Designing a minibinder for an anti-sigma factor antagonist

Our target is an anti-sigma factor antagonist from Planctomycetota, possibly a single domain of it.

Target sequence: MTNKVFRLERDGNVLIVIPQGDASGFRYHDVHQESNTTLQVLDDPSLVHVVVDFTSEQMLGSIIISVVIKVCRKVSGKGGKAVFCNASADMLEVLQTMNLTRMWTHYLSRSEAIAAVRAD

Starting binder: SEAERRARENDSELRLLLSAIEELLWLMRENAPEVYKGIIEKLERLQEKVKRLIENGDAPNGEAEENFRLFEELLAKAREERRKQ

Computed backbone of the complex, before any changes:
Amino acid sequence: MTNKVFRLERDGNVLIVIPQGDASGFRYHDVHQESNTTLQVLDDPSLVHVVVDFTSEQMLGSIIISVVIKVCRKVSGKGGKAVFCNASADMLEVLQTMNLTRMWTHYLSRSEAIAAVRAD
Amino acid sequence: SEAERRARENDSELRLLLSAIEELLWLMRENAPEVYKGIIEKLERLQEKVKRLIENGDAPNGEAEENFRLFEELLAKAREERRKQ
Repeated sequence: MTNKVFRLERDGNVLIVIPQGDASGFRYHDVHQESNTTLQVLDDPSLVHVVVDFTSEQMLGSIIISVVIKVCRKVSGKGGKAVFCNASADMLEVLQTMNLTRMWTHYLSRSEAIAAVRAD
Repeated sequence: SEAERRARENDSELRLLLSAIEELLWLMRENAPEVYKGIIEKLERLQEKVKRLIENGDAPNGEAEENFRLFEELLAKAREERRKQ
């Protein structure tokens, strides 16, 4: 495991961001550094879209969710699409209560999410 | 030195917290500002406190963890308030 807070994968022009847990399990300094690294990866113009994949099964803390918001806003601000996938029922309820799924659609699978961001 | 390393880490932590406050204020203002009015005011006060701590450049008086705890408490209250609506 090369990243403690966010695992990053790439599928063509789509960056897949996989949060690994809540901020209470990590030093805040490390969260800040990995947050900045993730945002800097999106400066690569060959990455256009983002899929945030909640497959970790861990409930995310508020600090991690704020970084997810920042990532999604950066992609949307560049004209790309941001979406969510694989959220547990509890995580999906959090995303819905915070009204995030209204701005960035949640899909049941990663493959559906990737297809959605690539569709016109 | 260790003091310098700790100061850099405290600055990094405060900047993370500031970013988190900014994102959540944006979210609350975009969605249901009336529902969150009191919580928005408290987050704005925390935002100003954190900005001043960053501007001073000194290590906080051991209060970085307390500021994160207050942030989490306010968000828990915000989520509870949303459920009532």

Every structure and effect here comes from comparing computer predictions, and none is measured.

We begin with Leu27 to Phe on the binder, and the prediction is no gain, no loss. The leucine rests against the target's Met98 and Leu100, while the phenylalanine keeps only Met98. The larger ring seems to offer nothing extra, so the starting binder remains our working design.

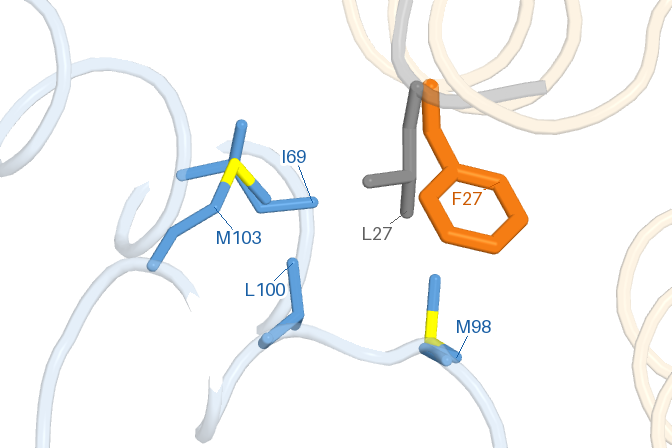
Leu27 to Phe near target Ile69, Met98, Leu100 and Met103, with the old side chain gray, the new one orange and target residues blue. Here and below, any dashes link polar atoms that lie close in one sampled model; the description keeps to bonds found in a majority of the models.

Next we compare Leu24 to Ile with the working design, and the computed outcome is positive for binding. The leucine lies against target Ser66, whereas the isoleucine just grazes Ile69 and Met98. Elsewhere, binder Asn31 switches its hydrogen bond from target Asn99 to Arg102, and binder Glu72 and Arg82 gain hydrogen bonds to the Ser62 backbone and Asn99. Perhaps the branched side chain seats the helix better, though its own light contacts hardly explain the gain. We carry Ile24 forward.

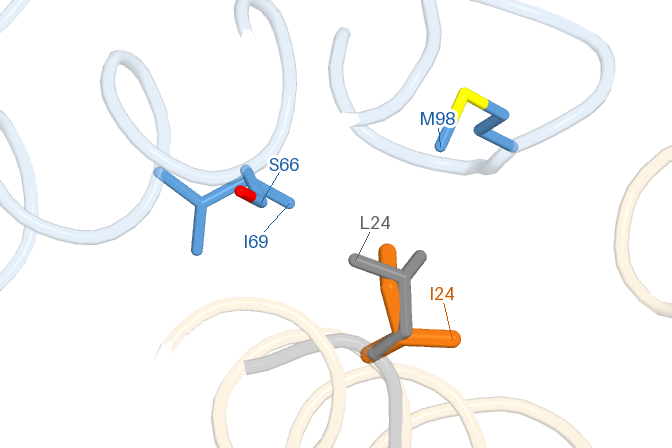
Leu24 to Ile, with target Ser66, Ile69 and Met98.

With Leu17 to Ile on the binder, predicted binding is flat. The leucine only brushes target Ile63, and the isoleucine has no lasting contact with the target. Either hydrophobic side chain appears to serve, and we keep leucine.

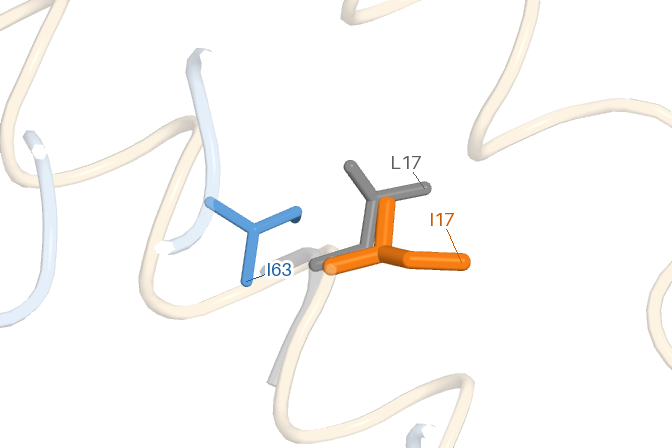
Leu17 to Ile, with target Ile63.

Our model suggests that Glu23 to Lys severely hinders recognition of the target. The glutamate lies along target Ile69 and Lys70 and forms a salt bridge with Arg73. With lysine, the model cannot place the binder reliably, so there are no new contacts to read. A positive charge facing Lys70 and Arg73 would probably be repelled. Glu23 stays.

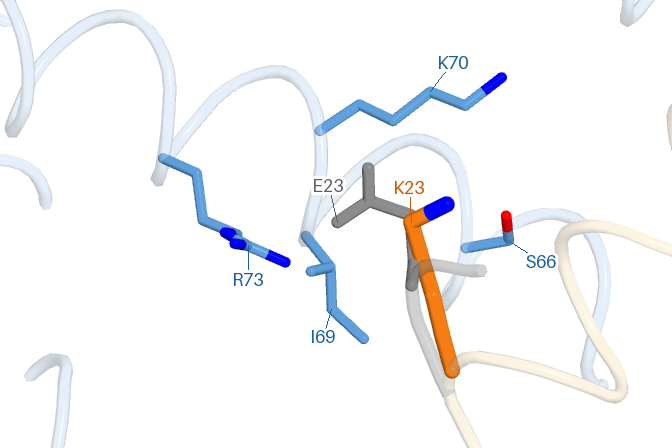
Glu23 to Lys, with target Ser66, Ile69, Lys70 and Arg73.

The Arg79 to Lys variant is predicted to bind about as well as the working design. The arginine, in the binder's third helix, skims target Val94 and Thr97, while the lysine keeps the charge but finds no regular partner. Those slight contacts seem to matter little, and we retain arginine.

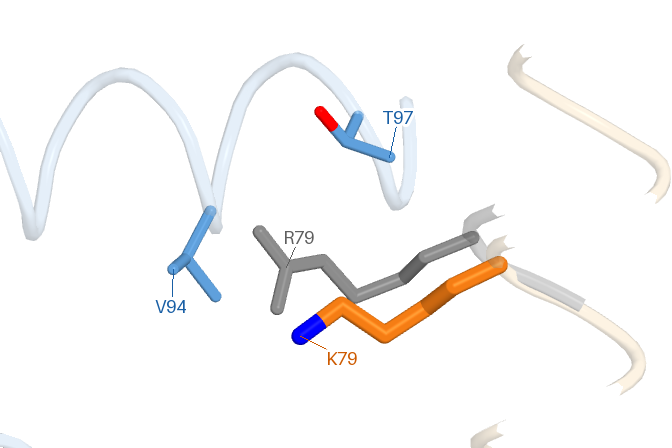
Arg79 to Lys, with target Val94 and Thr97.

Now take Asn67 to Phe, where the calculation comes out in favor of binding. The asparagine has no consistent contact with the target, but the phenylalanine settles against Ser62 and Ile63. Binder Phe71 gives up its own contact with Ile63. Covering this partly hydrophobic spot with a nonpolar side chain plausibly accounts for the gain, and Phe67 joins Ile24 in the working design.

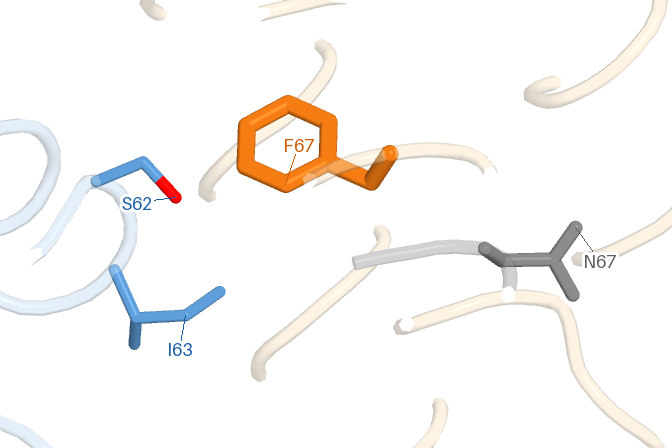
Asn67 to Phe, with target Ser62 and Ile63 and the old binder overlaid on the new pose.

With Phe71 to Trp, modelled binding stays level. The phenylalanine touches target Ser62 and Met98, and the tryptophan keeps both while also reaching Ile65. There seems to be room for the larger ring but no reward for it, so we stay with phenylalanine.

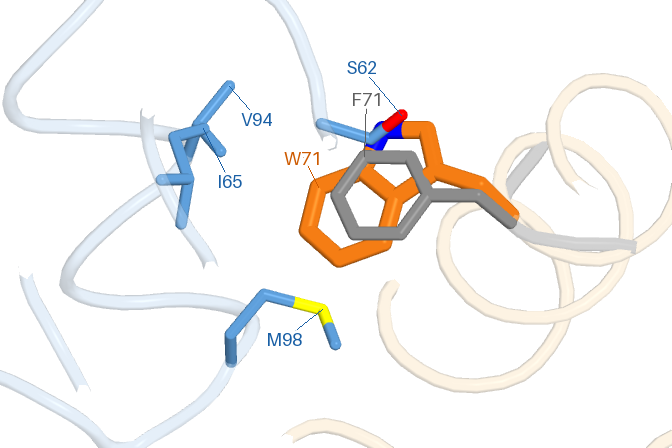
Phe71 to Trp, with target Ser62, Ile65, Val94 and Met98.

The model suggests that Leu17 to Asp greatly impairs recognition. Both side chains only graze target Ile63, so their direct contacts don't explain the drop, although binder Phe68 does lose touch with Ile63 and binder Glu9 with His29. Since isoleucine is tolerated here, position 17 probably needs hydrophobic character, perhaps to hold the binder's helices together. We keep Leu17.

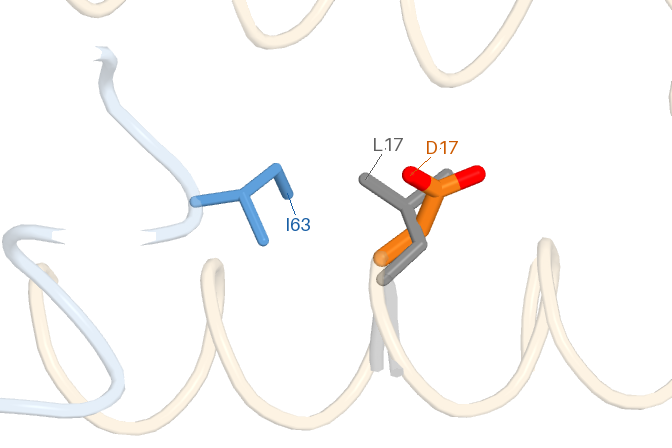
Leu17 to Asp, with target Ile63.

The Ala20 to Asp variant is one to drop, with far weaker predicted binding. The alanine sits in light contact with target Ile63 and Ser66. The aspartate makes hydrogen bonds to Tyr28, His32 and Ser66 and a salt bridge with Lys70, which sounds attractive. But binder Glu9 and Ser12 both lose their hold on target His29. Burying a charge in this close space may cost more than the new bonds repay.

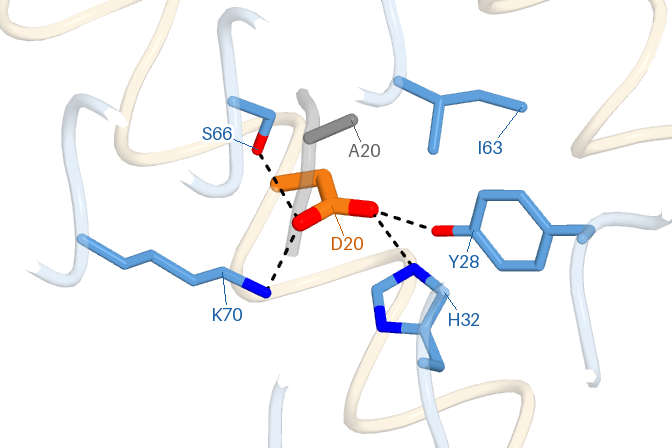
Ala20 to Asp, with target Tyr28, His32, Ile63, Ser66 and Lys70.

For Phe67 to Ile, the computed outcome is flat for binding. The phenylalanine covers target Ser62 and Ile63, and the isoleucine retains just Ile63. That suggests the earlier gain over asparagine comes from hydrophobic contact with Ile63 and does not require a ring. Phe67 remains in place.

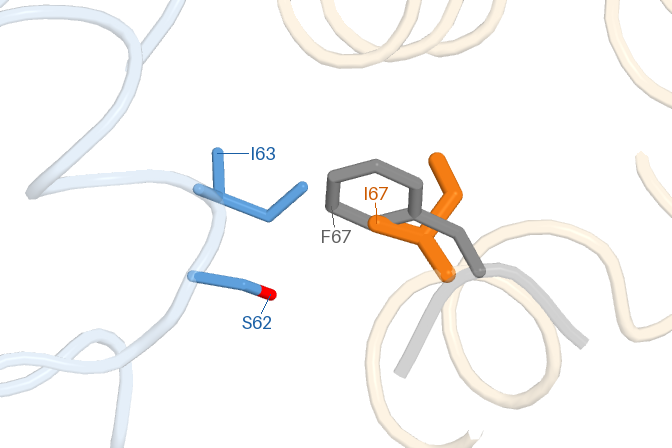
Phe67 to Ile, with target Ser62 and Ile63.

Put Leu75 to Pro on the binder, and predicted binding falls steeply. The leucine leans on target Met98, while the proline only skims Val94 and Thr97. Binder Arg82 also loses some contact with target Gln96. Proline cannot donate a backbone hydrogen bond, so it likely distorts the third helix. We leave this replacement behind.

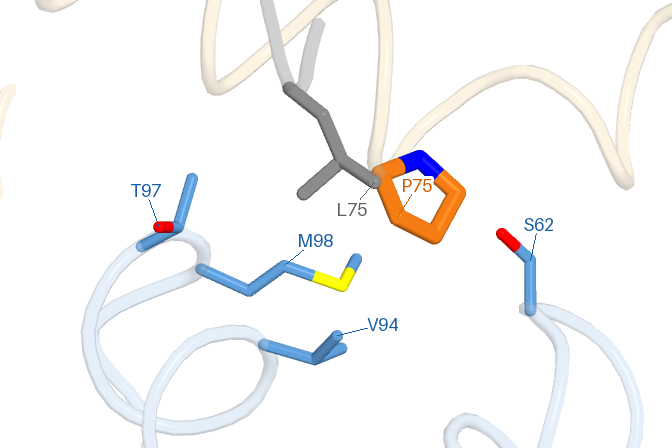
Leu75 to Pro, with target Ser62, Val94, Thr97 and Met98.

According to the model, Glu13 to Ala does not affect recognition. Both residues lie against target Tyr28, and no other contact changes. The acidic group appears dispensable, but removing it brings no benefit, so the working design keeps it.

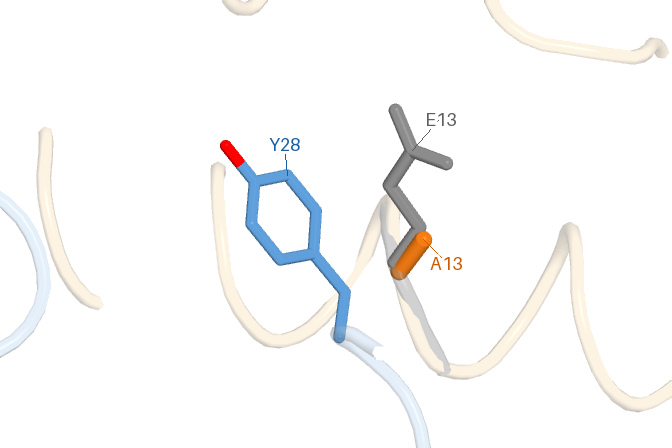
Glu13 to Ala, with target Tyr28.

The Arg82 to Leu variant is expected to bind the target worse. The arginine lies against target Gln96 and Thr97 and donates a hydrogen bond to the Gln96 backbone. The shorter, nonpolar leucine keeps only Thr97, and binder Phe67 also comes away from Ser62 and Ile63. The long polar side chain may help anchor this end of the helix, and we hold on to Arg82.

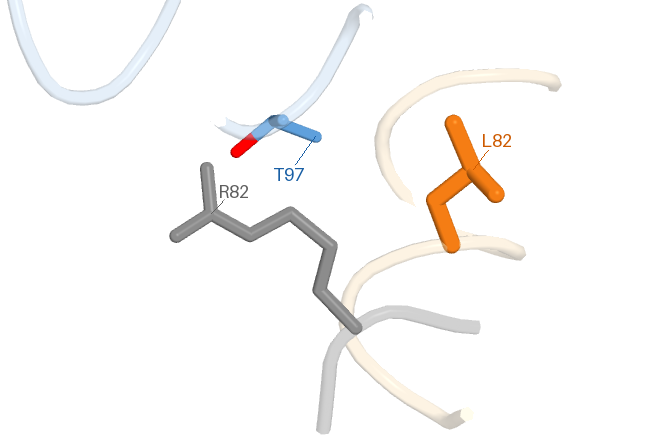
Arg82 to Leu, with target Thr97 and the old binder overlaid on the new pose.

Comparing Leu16 to Ile with the working design, we compute essentially no change in binding. The leucine nestles among target Tyr28, Val31, His32 and Ile63, and the isoleucine keeps all but Ile63. This largely hydrophobic site seems to accept either shape. Leucine stays.

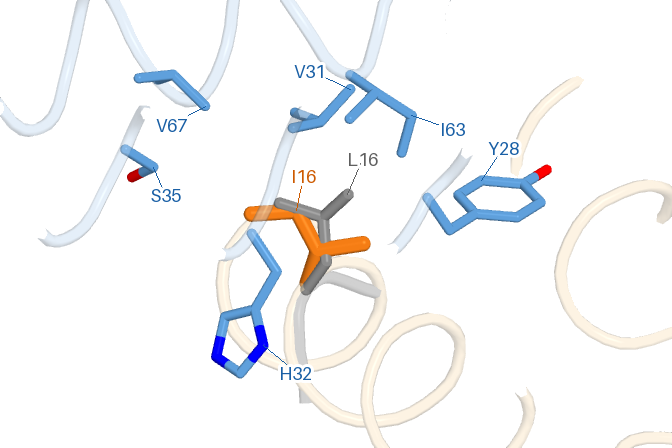
Leu16 to Ile, with target Tyr28, Val31, His32, Ser35, Ile63 and Val67.

With Arg15 to Ile, predicted binding holds steady. Each side chain rests against target His32, while binder Glu9 shifts from His29 toward Arg27 and Tyr28. The charge at position 15 seems unnecessary, but with nothing gained we keep arginine.

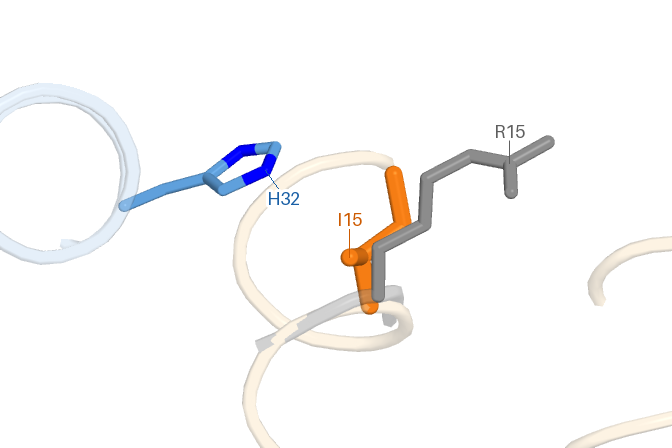
Arg15 to Ile, with target His32.

Our model suggests that Leu75 to Val leaves recognition about the same. The valine gives up the leucine's contact with target Met98 and only brushes Thr97, while binder Arg79 comes to rest on Thr97. Because valine and proline both lose Met98, proline's penalty more likely arises from its backbone. We retain Leu75.

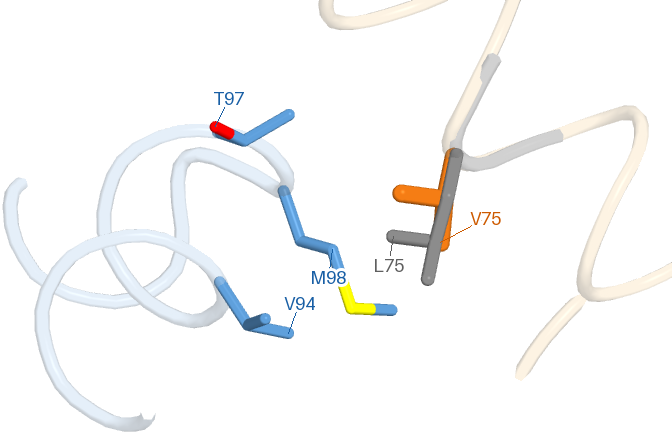
Leu75 to Val, with target Val94, Thr97 and Met98.

The best design overall therefore carries Leu24 to Ile and Asn67 to Phe. It is predicted to bind far better than the starting binder, and the model is confident in its interface.

Final binder: SEAERRARENDSELRLLLSAIEEILWLMRENAPEVYKGIIEKLERLQEKVKRLIENGDAPNGEAEEFFRLFEELLAKAREERRKQ

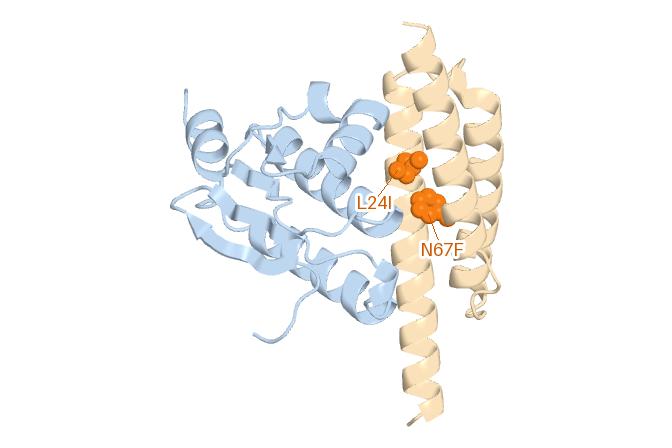
The final complex, with the target pale blue, the binder pale orange and the replaced side chains, Ile24 and Phe67, as orange spheres.

So what does this target want? The predictions favor hydrophobic contact from the binder's first and third helices. Binder Leu16 sits by target Tyr28 and Val31, Phe67 and Phe68 cover Ile63, and Leu27, Phe71 and Leu75 gather around Met98. Binder Trp26, never varied here, lies against target Ile69, Arg73, Met103 and Trp104. Isoleucine is preferred to leucine at binder position 24, and either phenylalanine or isoleucine suits position 67, while larger rings at 27 and 71 add nothing.

Among the binder's polar residues, the predictions favor glutamate at 23, facing target Lys70 and Arg73, and arginine at 82, reaching the target's Gln96 backbone. Positions 13, 15 and 79 are more forgiving. They favor keeping position 17 hydrophobic and position 20 small and uncharged, and they argue against aspartate at either, a positive charge at 23, leucine at 82 and proline at 75.